Student: How does the starting design sit on its target, the elongation factor P C-terminal domain-containing protein from the Parcubacteria group?

Target: MLSNFDLRVGTTFKMDDDPWVVLETQFIKKAQSTGQMQAKIKNLRTGATVSRSFKQAGRFEEAELTKMPAQFIYSNRGKFVFAESDNPKNRFELSENQISDARFYLVPNIEVTALLFDDQIMNIELPVKVDLKVVEAPPSERGDTATSGKKTVLVETGLKINTPFFIKQGDVVRVNTKTGEYVERAALPHA

Starting minibinder: GEEALRQALKAAARELLAEFKAGPEELKRKLRQQAQNPEVSPGVRREAFQTLQAVKEVLRERQ

Computed backbone of the complex, before any changes:
Amino acid sequence: MLSNFDLRVGTTFKMDDDPWVVLETQFIKKAQSTGQMQAKIKNLRTGATVSRSFKQAGRFEEAELTKMPAQFIYSNRGKFVFAESDNPKNRFELSENQISDARFYLVPNIEVTALLFDDQIMNIELPVKVDLKVVEAPPSERGDTATSGKKTVLVETGLKINTPFFIKQGDVVRVNTKTGEYVERAALPHA
Amino acid sequence: GEEALRQALKAAARELLAEFKAGPEELKRKLRQQAQNPEVSPGVRREAFQTLQAVKEVLRERQ
């Protein structure tokens, strides 16, 4: 049993019999009050995202999640199909609603972590970084390079990201899956 | 390893040179500006510098 002020990004907890994960937190203190933790939280069963305030005196129960390696296979008509890494004949589906924004980082054969609650697969967790192919990029001369030297490109999953101006169509870029931000060019050697 | 990175950087440099209509001197200037730009991450500065060096190498080979 933990205090509501122990909630951090990535904390998983049980609420109304469902597992939830904290996506964002903000401590808010108003005059003459003890303060509140405002959190953006996601229901891991349904993918629903809500904002909720937690008082200091409140308590929560940690969700017991089991993790299992899995691999993304394909998506079709809003269904995302995965295989268990240790038993590839065993496949499972998650809906677009359950996957939510994670869909922007799913390329075939990427390894993910399946999250189980009460022995049922509820959701997946992305690796921190993924490599994505640029499918559209403006010319390197164009765009606003005067201050930032960045441009917006479109990658194979439909995600738009800001990259350095020298990134071109066809490049593979490494992106942080938690922030959506460019990390580096992924065509690095085995040094 | 190092040779594979060098060849990949040179390939990227050739594509940039072919696309960049303002010419090689302006391309080098923009890359240098990024390599020295405190508003971007050290990693992006390093990538800009590596790309600049590859552009210089490609230009030397064309002479």

Tutor: All structures and binding effects here are computed, not measured. The binder's three helices gather around the target loop carrying Phe165, Phe166 and Lys168. Its third helix also meets target strand residues Tyr182, Glu184 and Arg185, while its first loop lies against target Ser140 and Glu141.

Student: What does A4E+G43A+T51I do? Binder Ala4 and Gly43 have no steady contacts, and Thr51 in helix 3 hydrogen-bonds to target Arg185.

Tutor: The modelled interaction gets stronger, making this the current lead. Ile51 trades the hydrogen bond for contact with target Phe166, while Glu4 and Ala43 only graze the target. Covering an aromatic ring with a greasy side chain plausibly helps, though no substitution is isolated.

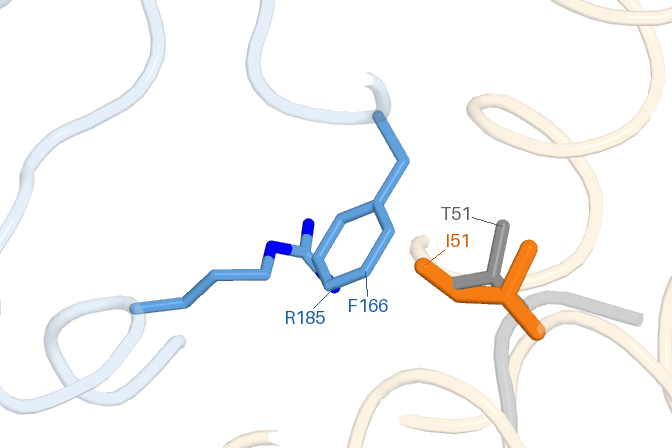
T51I beside target Phe166 and Arg185, with the old side chain gray, the new orange and target residues blue. Here and below, any dashes link polar atoms that lie close in one sampled model; only those that persist from model to model count as bonds in the text.

Student: And E4H+E19F+K30H? Binder Glu4 grazes target Ala191, Glu19 hydrogen-bonds to Ser140 and salt-bridges Lys168, and Lys30 rests on Phe165.

Tutor: The modelled interaction gets much weaker, with no reliable placement of the binder. Phenylalanine cannot make Glu19's polar bonds, but either histidine could also be responsible.

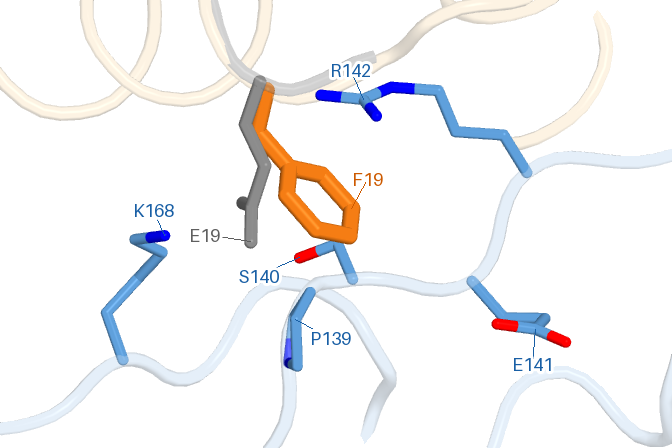
E19F overlaid on the lead's pose, near target Ser140 and Lys168.

Student: What about L5I+A8T+L31M? Binder Leu5 and Ala8 touch target Leu188, and Leu31 touches Phe165.

Tutor: Conservative as they look, they leave the modelled interaction far weaker and the pose uncertain. Beta-branched isoleucine and threonine may suit helix 1 less well, but the contacts offer no explanation.

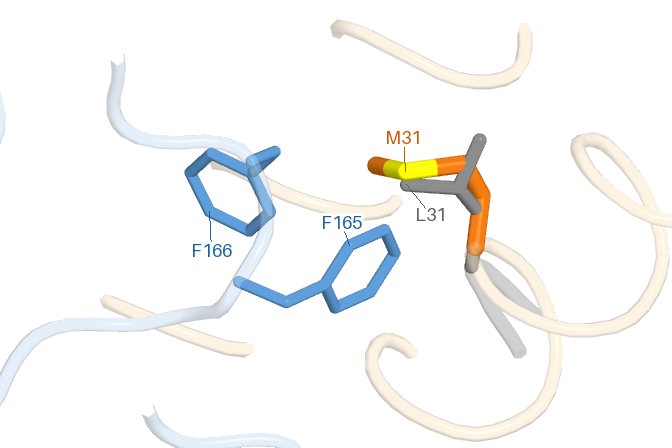
L31M with target Phe165 and Phe166.

Student: A12W changes a helix 1 alanine with no steady target contact. What happens?

Tutor: The modelled interaction strengthens, and Trp12 joins the current lead. It lies against target Phe166, Arg185 and Leu188, probably filling space alanine leaves empty. Target Lys168 also switches its salt bridge from binder Glu19 to Glu15.

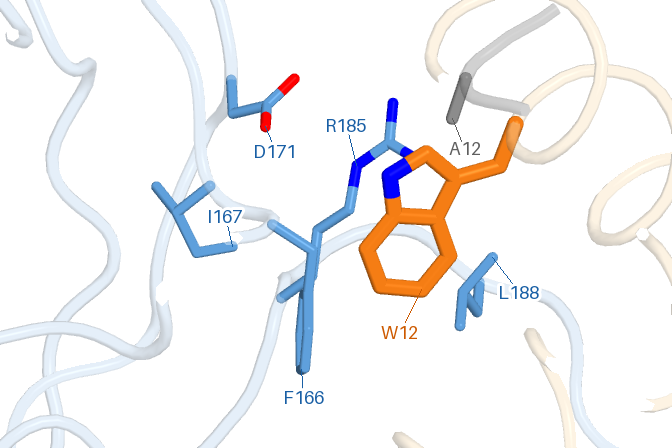
A12W among target Phe166, Arg185 and Leu188.

Student: How does L5R fare? Binder Leu5 now touches target Pro189 and Ala191.

Tutor: The modelled interaction is essentially unchanged, so leucine stays. Arg5 lies along target Leu188 and Ala191 and hydrogen-bonds to the Pro189 backbone. At this edge, one set of contacts seems as useful as the other.

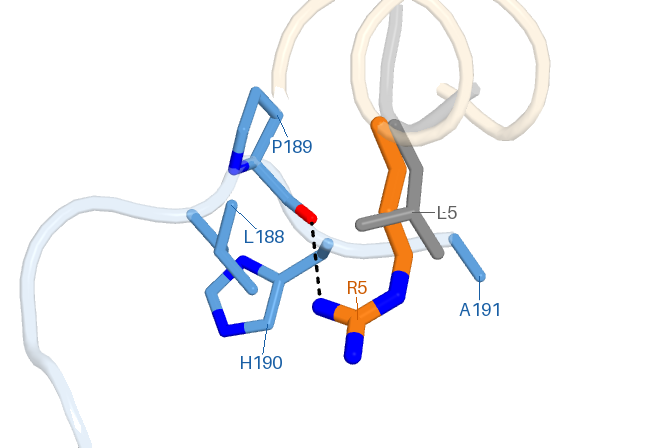
L5R beside target Leu188, Pro189 and Ala191.

Student: And E15I+L16R+K21E? Binder Glu15 salt-bridges target Lys168 and Arg185, Leu16 touches Phe166, and Lys21 touches Glu141.

Tutor: The modelled interaction weakens sharply, and no dependable pose emerges. Each substitution is suspect: Ile15 cannot form salt bridges, Arg16 brings charge to a hydrophobic contact, and Glu21 would face another acid.

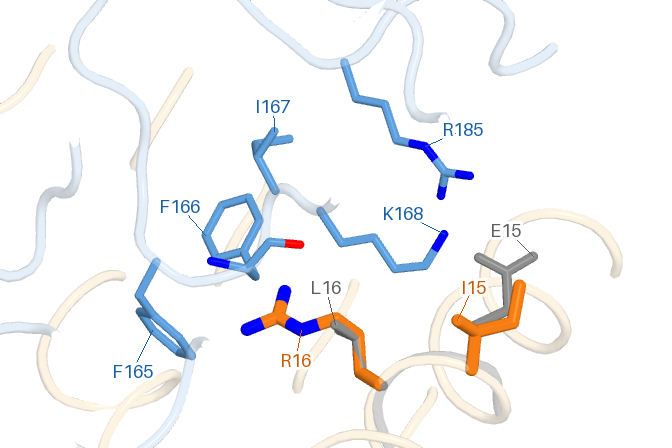
E15I+L16R overlaid on the lead's pose, near target Phe166, Lys168 and Arg185.

Student: What of E47F? Binder Glu47, in helix 3, lies against target Phe166, Tyr182 and Glu184, hydrogen-bonding to Tyr182 and the Arg185 backbone.

Tutor: This gives a much weaker modelled interaction. The binder sits differently, and Phe47 has no steady contact. The ring cannot replace glutamate's hydrogen bonds, which probably help fix the pose.

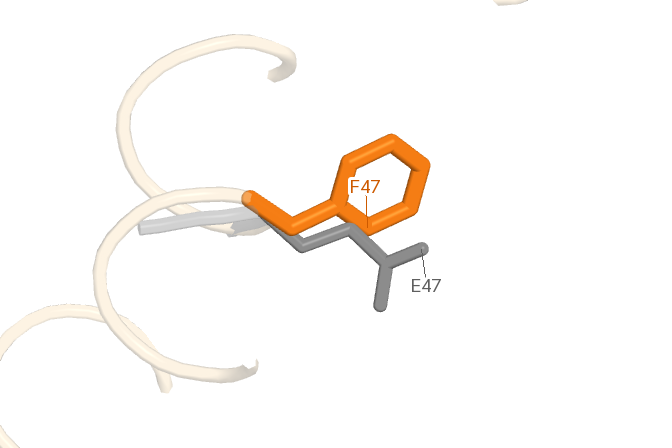
E47F with the earlier binder overlaid on the variant's pose, and no target residue near enough to draw.

Student: Then L5R+E15D+E47Q? That alters Leu5 by target Pro189, Glu15 with its salt bridges, and Glu47 with its hydrogen bonds.

Tutor: The modelled interaction gets weaker. Arg5 makes no steady contact, and the shorter Asp15 loses both salt bridges. Gln47 keeps the bond to target Tyr182 but binds the backbone of Val183 instead of Arg185. Since L5R alone is neutral, the other two are likelier causes.

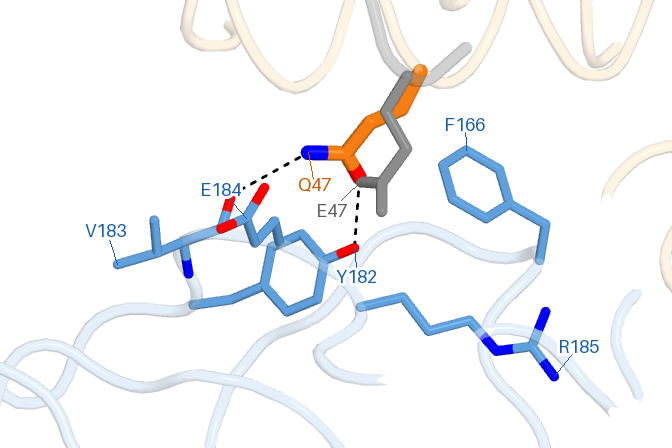
E47Q with target Phe166, Tyr182, Val183, Glu184 and Arg185.

Student: Binder Glu47 lies beside another acid, target Glu184. What does E47R do?

Tutor: It weakens the modelled interaction. The binder adopts a different pose, with Arg47 hydrogen-bonding to target Gln71. The original site apparently needs a hydrogen-bond acceptor more than a positive partner for Glu184.

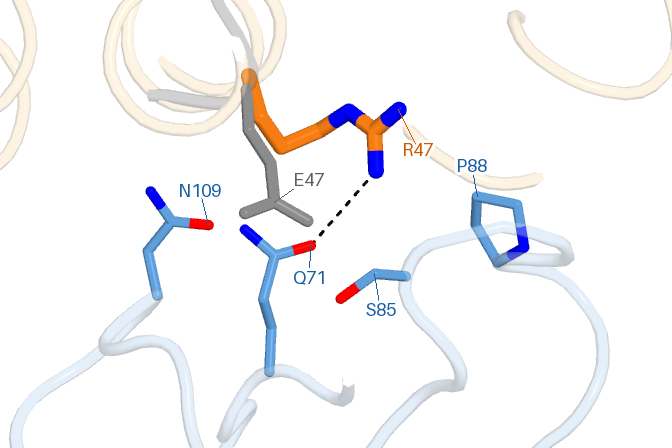
E47R near target Gln71 and Ser85, with the earlier binder overlaid on the variant's pose.

Student: And W12Q+A22N+E47D? Binder Trp12 covers target Phe166, Arg185 and Leu188, Ala22 brushes Glu141, and Glu47 bonds to Tyr182 and Arg185.

Tutor: The modelled interaction becomes far weaker. Asp47 keeps both hydrogen bonds and adds a salt bridge to target Arg185, while Asn22 still only brushes Glu141. Gln12 hydrogen-bonds to Arg185 but loses tryptophan's packing. That loss may outweigh the new bonds, though the shorter acid could also contribute.

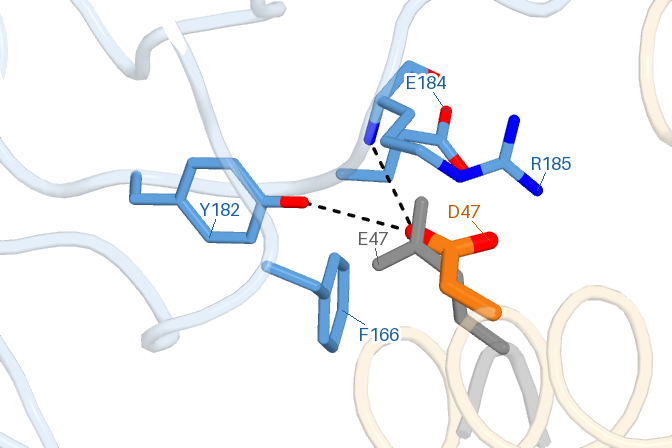
E47D with target Phe166, Tyr182, Glu184 and Arg185.

Student: What about E47W, replacing that glutamate between target Phe166 and Tyr182?

Tutor: Again the modelled interaction is much weaker, and the binder finds no convincing position. Tryptophan is probably too bulky and cannot accept the same hydrogen bonds.

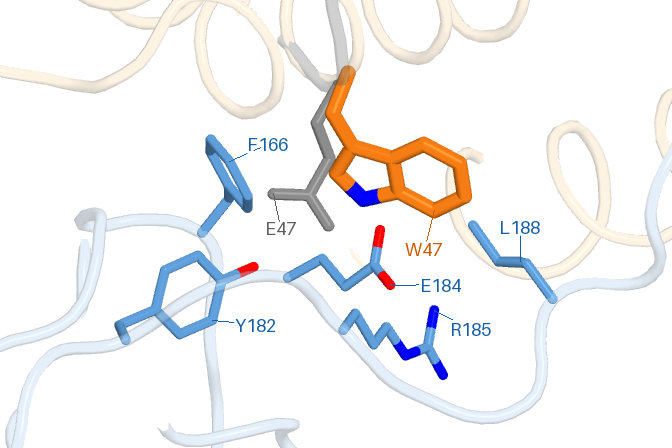
E47W overlaid on the lead's pose, near target Phe166, Tyr182 and Arg185.

Student: How about W12Y+K30M+Q34V? Besides Trp12 on target Phe166, it changes helix 2's Lys30 and Gln34, which touch Phe165 and hydrogen-bond to the Ser140 and Gly149 backbones, respectively.

Tutor: The modelled interaction gets stronger, and all three enter the current lead. Tyr12 lies against target Lys168, Asp171 and Arg185, hydrogen-bonding to Asp171 and the Phe166 backbone. Met30 and Val34 give up their hydrogen bonds but keep touching Phe165, and Met30 reaches Thr145 and Ala146. A ring that also makes polar bonds and a greasier setting for Phe165 could both help.

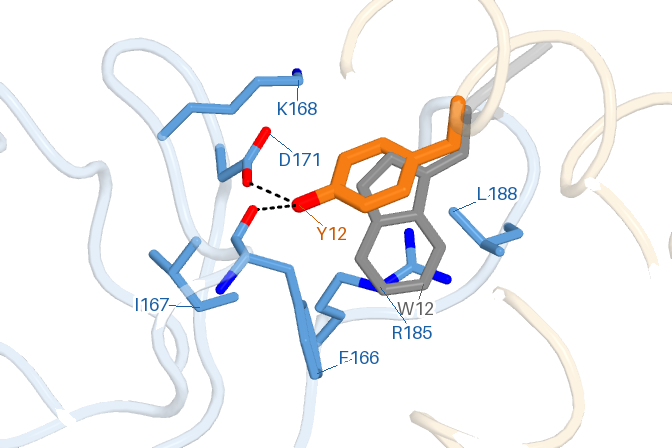
W12Y among target Phe166, Lys168, Asp171 and Arg185.

Student: And Y12H+E26Q+L27A? Binder Tyr12 makes those two hydrogen bonds, Glu26 has no steady contact, and Leu27 touches target Phe165.

Tutor: The modelled interaction gets far weaker. His12 keeps the backbone bond but loses target Asp171 and Arg185, Gln26 just skims Ala146, and Ala27 no longer reaches Phe165. Either shortened side chain could be costly.

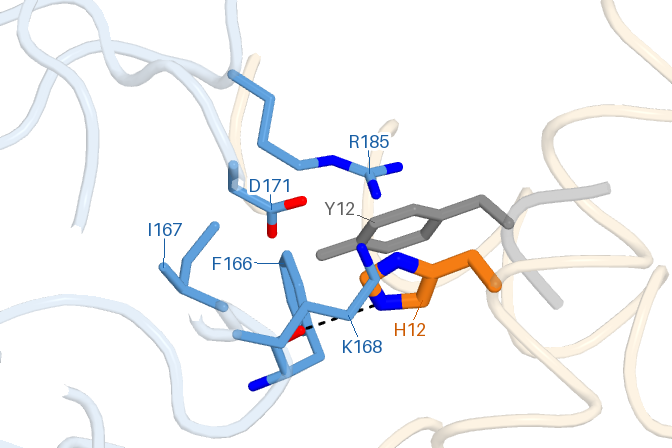
Y12H with target Phe166, Lys168, Asp171 and Arg185.

Student: What does A8M+Y12K+E47Y give? Binder Ala8 touches target Pro189, Tyr12 bonds to Asp171, and Glu47 bonds to Tyr182 and Arg185.

Tutor: A far weaker modelled interaction, with no trustworthy pose. Tyr47 alone might suffice, given the other aromatics there, but Lys12 would also sit between positive target residues, and Met8 adds bulk.

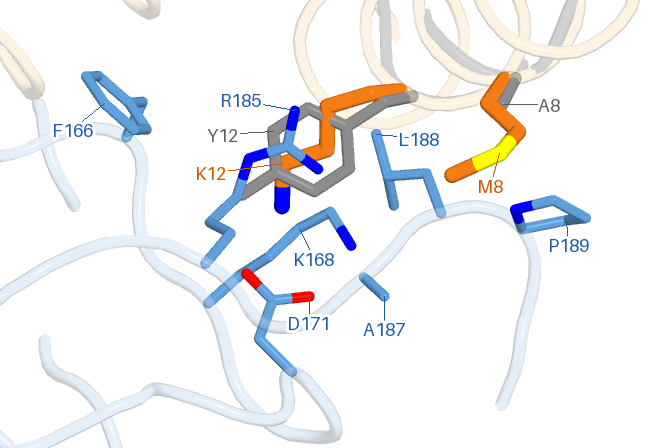
Y12K and A8M overlaid on the lead's pose, near target Lys168, Arg185 and Pro189.

Student: And L27Q, where the helix 2 leucine rests on target Phe165?

Tutor: That single substitution makes the modelled interaction much weaker. Gln27 has no steady contact, and binder Phe20 and Gln33 lose contacts with target Glu141 and Thr147. Leucine's hydrophobic bulk probably seats this region, which would fit the alanine variant too.

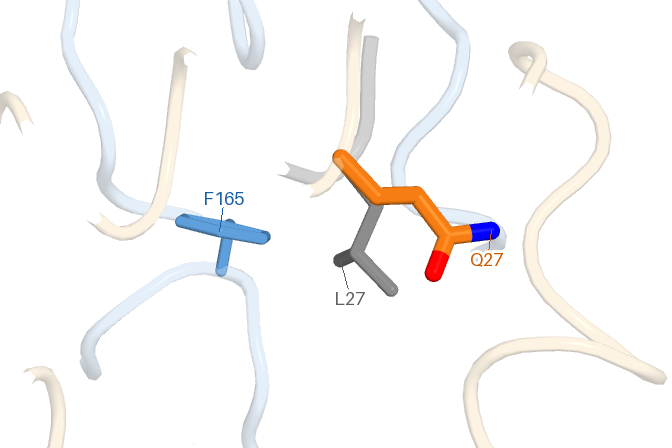
L27Q with target Phe165.

Student: What about E15F+L31M+E47R? Binder Glu15 salt-bridges target Lys168, Leu31 touches Phe165 and Phe166, and Glu47 bonds to Tyr182 and Arg185.

Tutor: The modelled interaction weakens greatly, leaving the placement unresolved. E47R already hurts alone, and losing Glu15's salt bridge may add to it. Met31's role remains unclear.

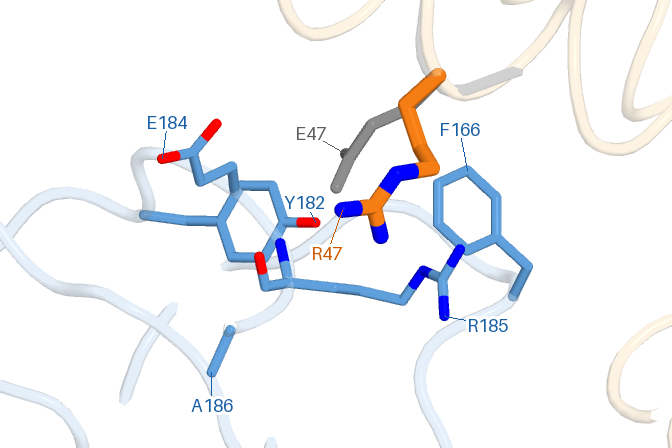
E47R overlaid on the lead's pose, near target Tyr182, Glu184 and Arg185.

Student: Which design comes out best?

Tutor: The one carrying A4E+A12Y+K30M+Q34V+G43A+T51I. Its predicted interface is confident, and its modelled interaction is far stronger than the starting design's.

Final sequence: GEEELRQALKAYARELLAEFKAGPEELKRMLRQVAQNPEVSPAVRREAFQILQAVKEVLRERQ

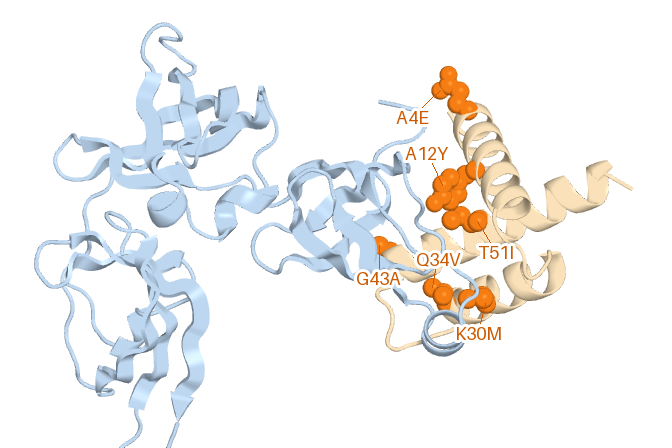
The final complex, target pale blue and binder pale orange, with side chains that differ from the start as orange spheres.

Student: So what does this target want from a binder?

Tutor: The predictions favor hydrophobic cover for target Phe165 and Phe166, supplied by binder Leu16, Phe20, Leu27, Met30, Leu31, Val34 and Ile51. Of these, only Leu27 is tested alone. They favor a large aromatic at binder position 12, with the best design's tyrosine reaching target Asp171. They also favor glutamate at 47, accepting hydrogen bonds from target Tyr182 and the Arg185 backbone, and, less certainly, glutamate at 15 beside target Lys168. Position 5 tolerates leucine or arginine. They disfavor aromatics or arginine at 47, glutamine at 27 and, judging from combined substitutions, smaller polar side chains at 12.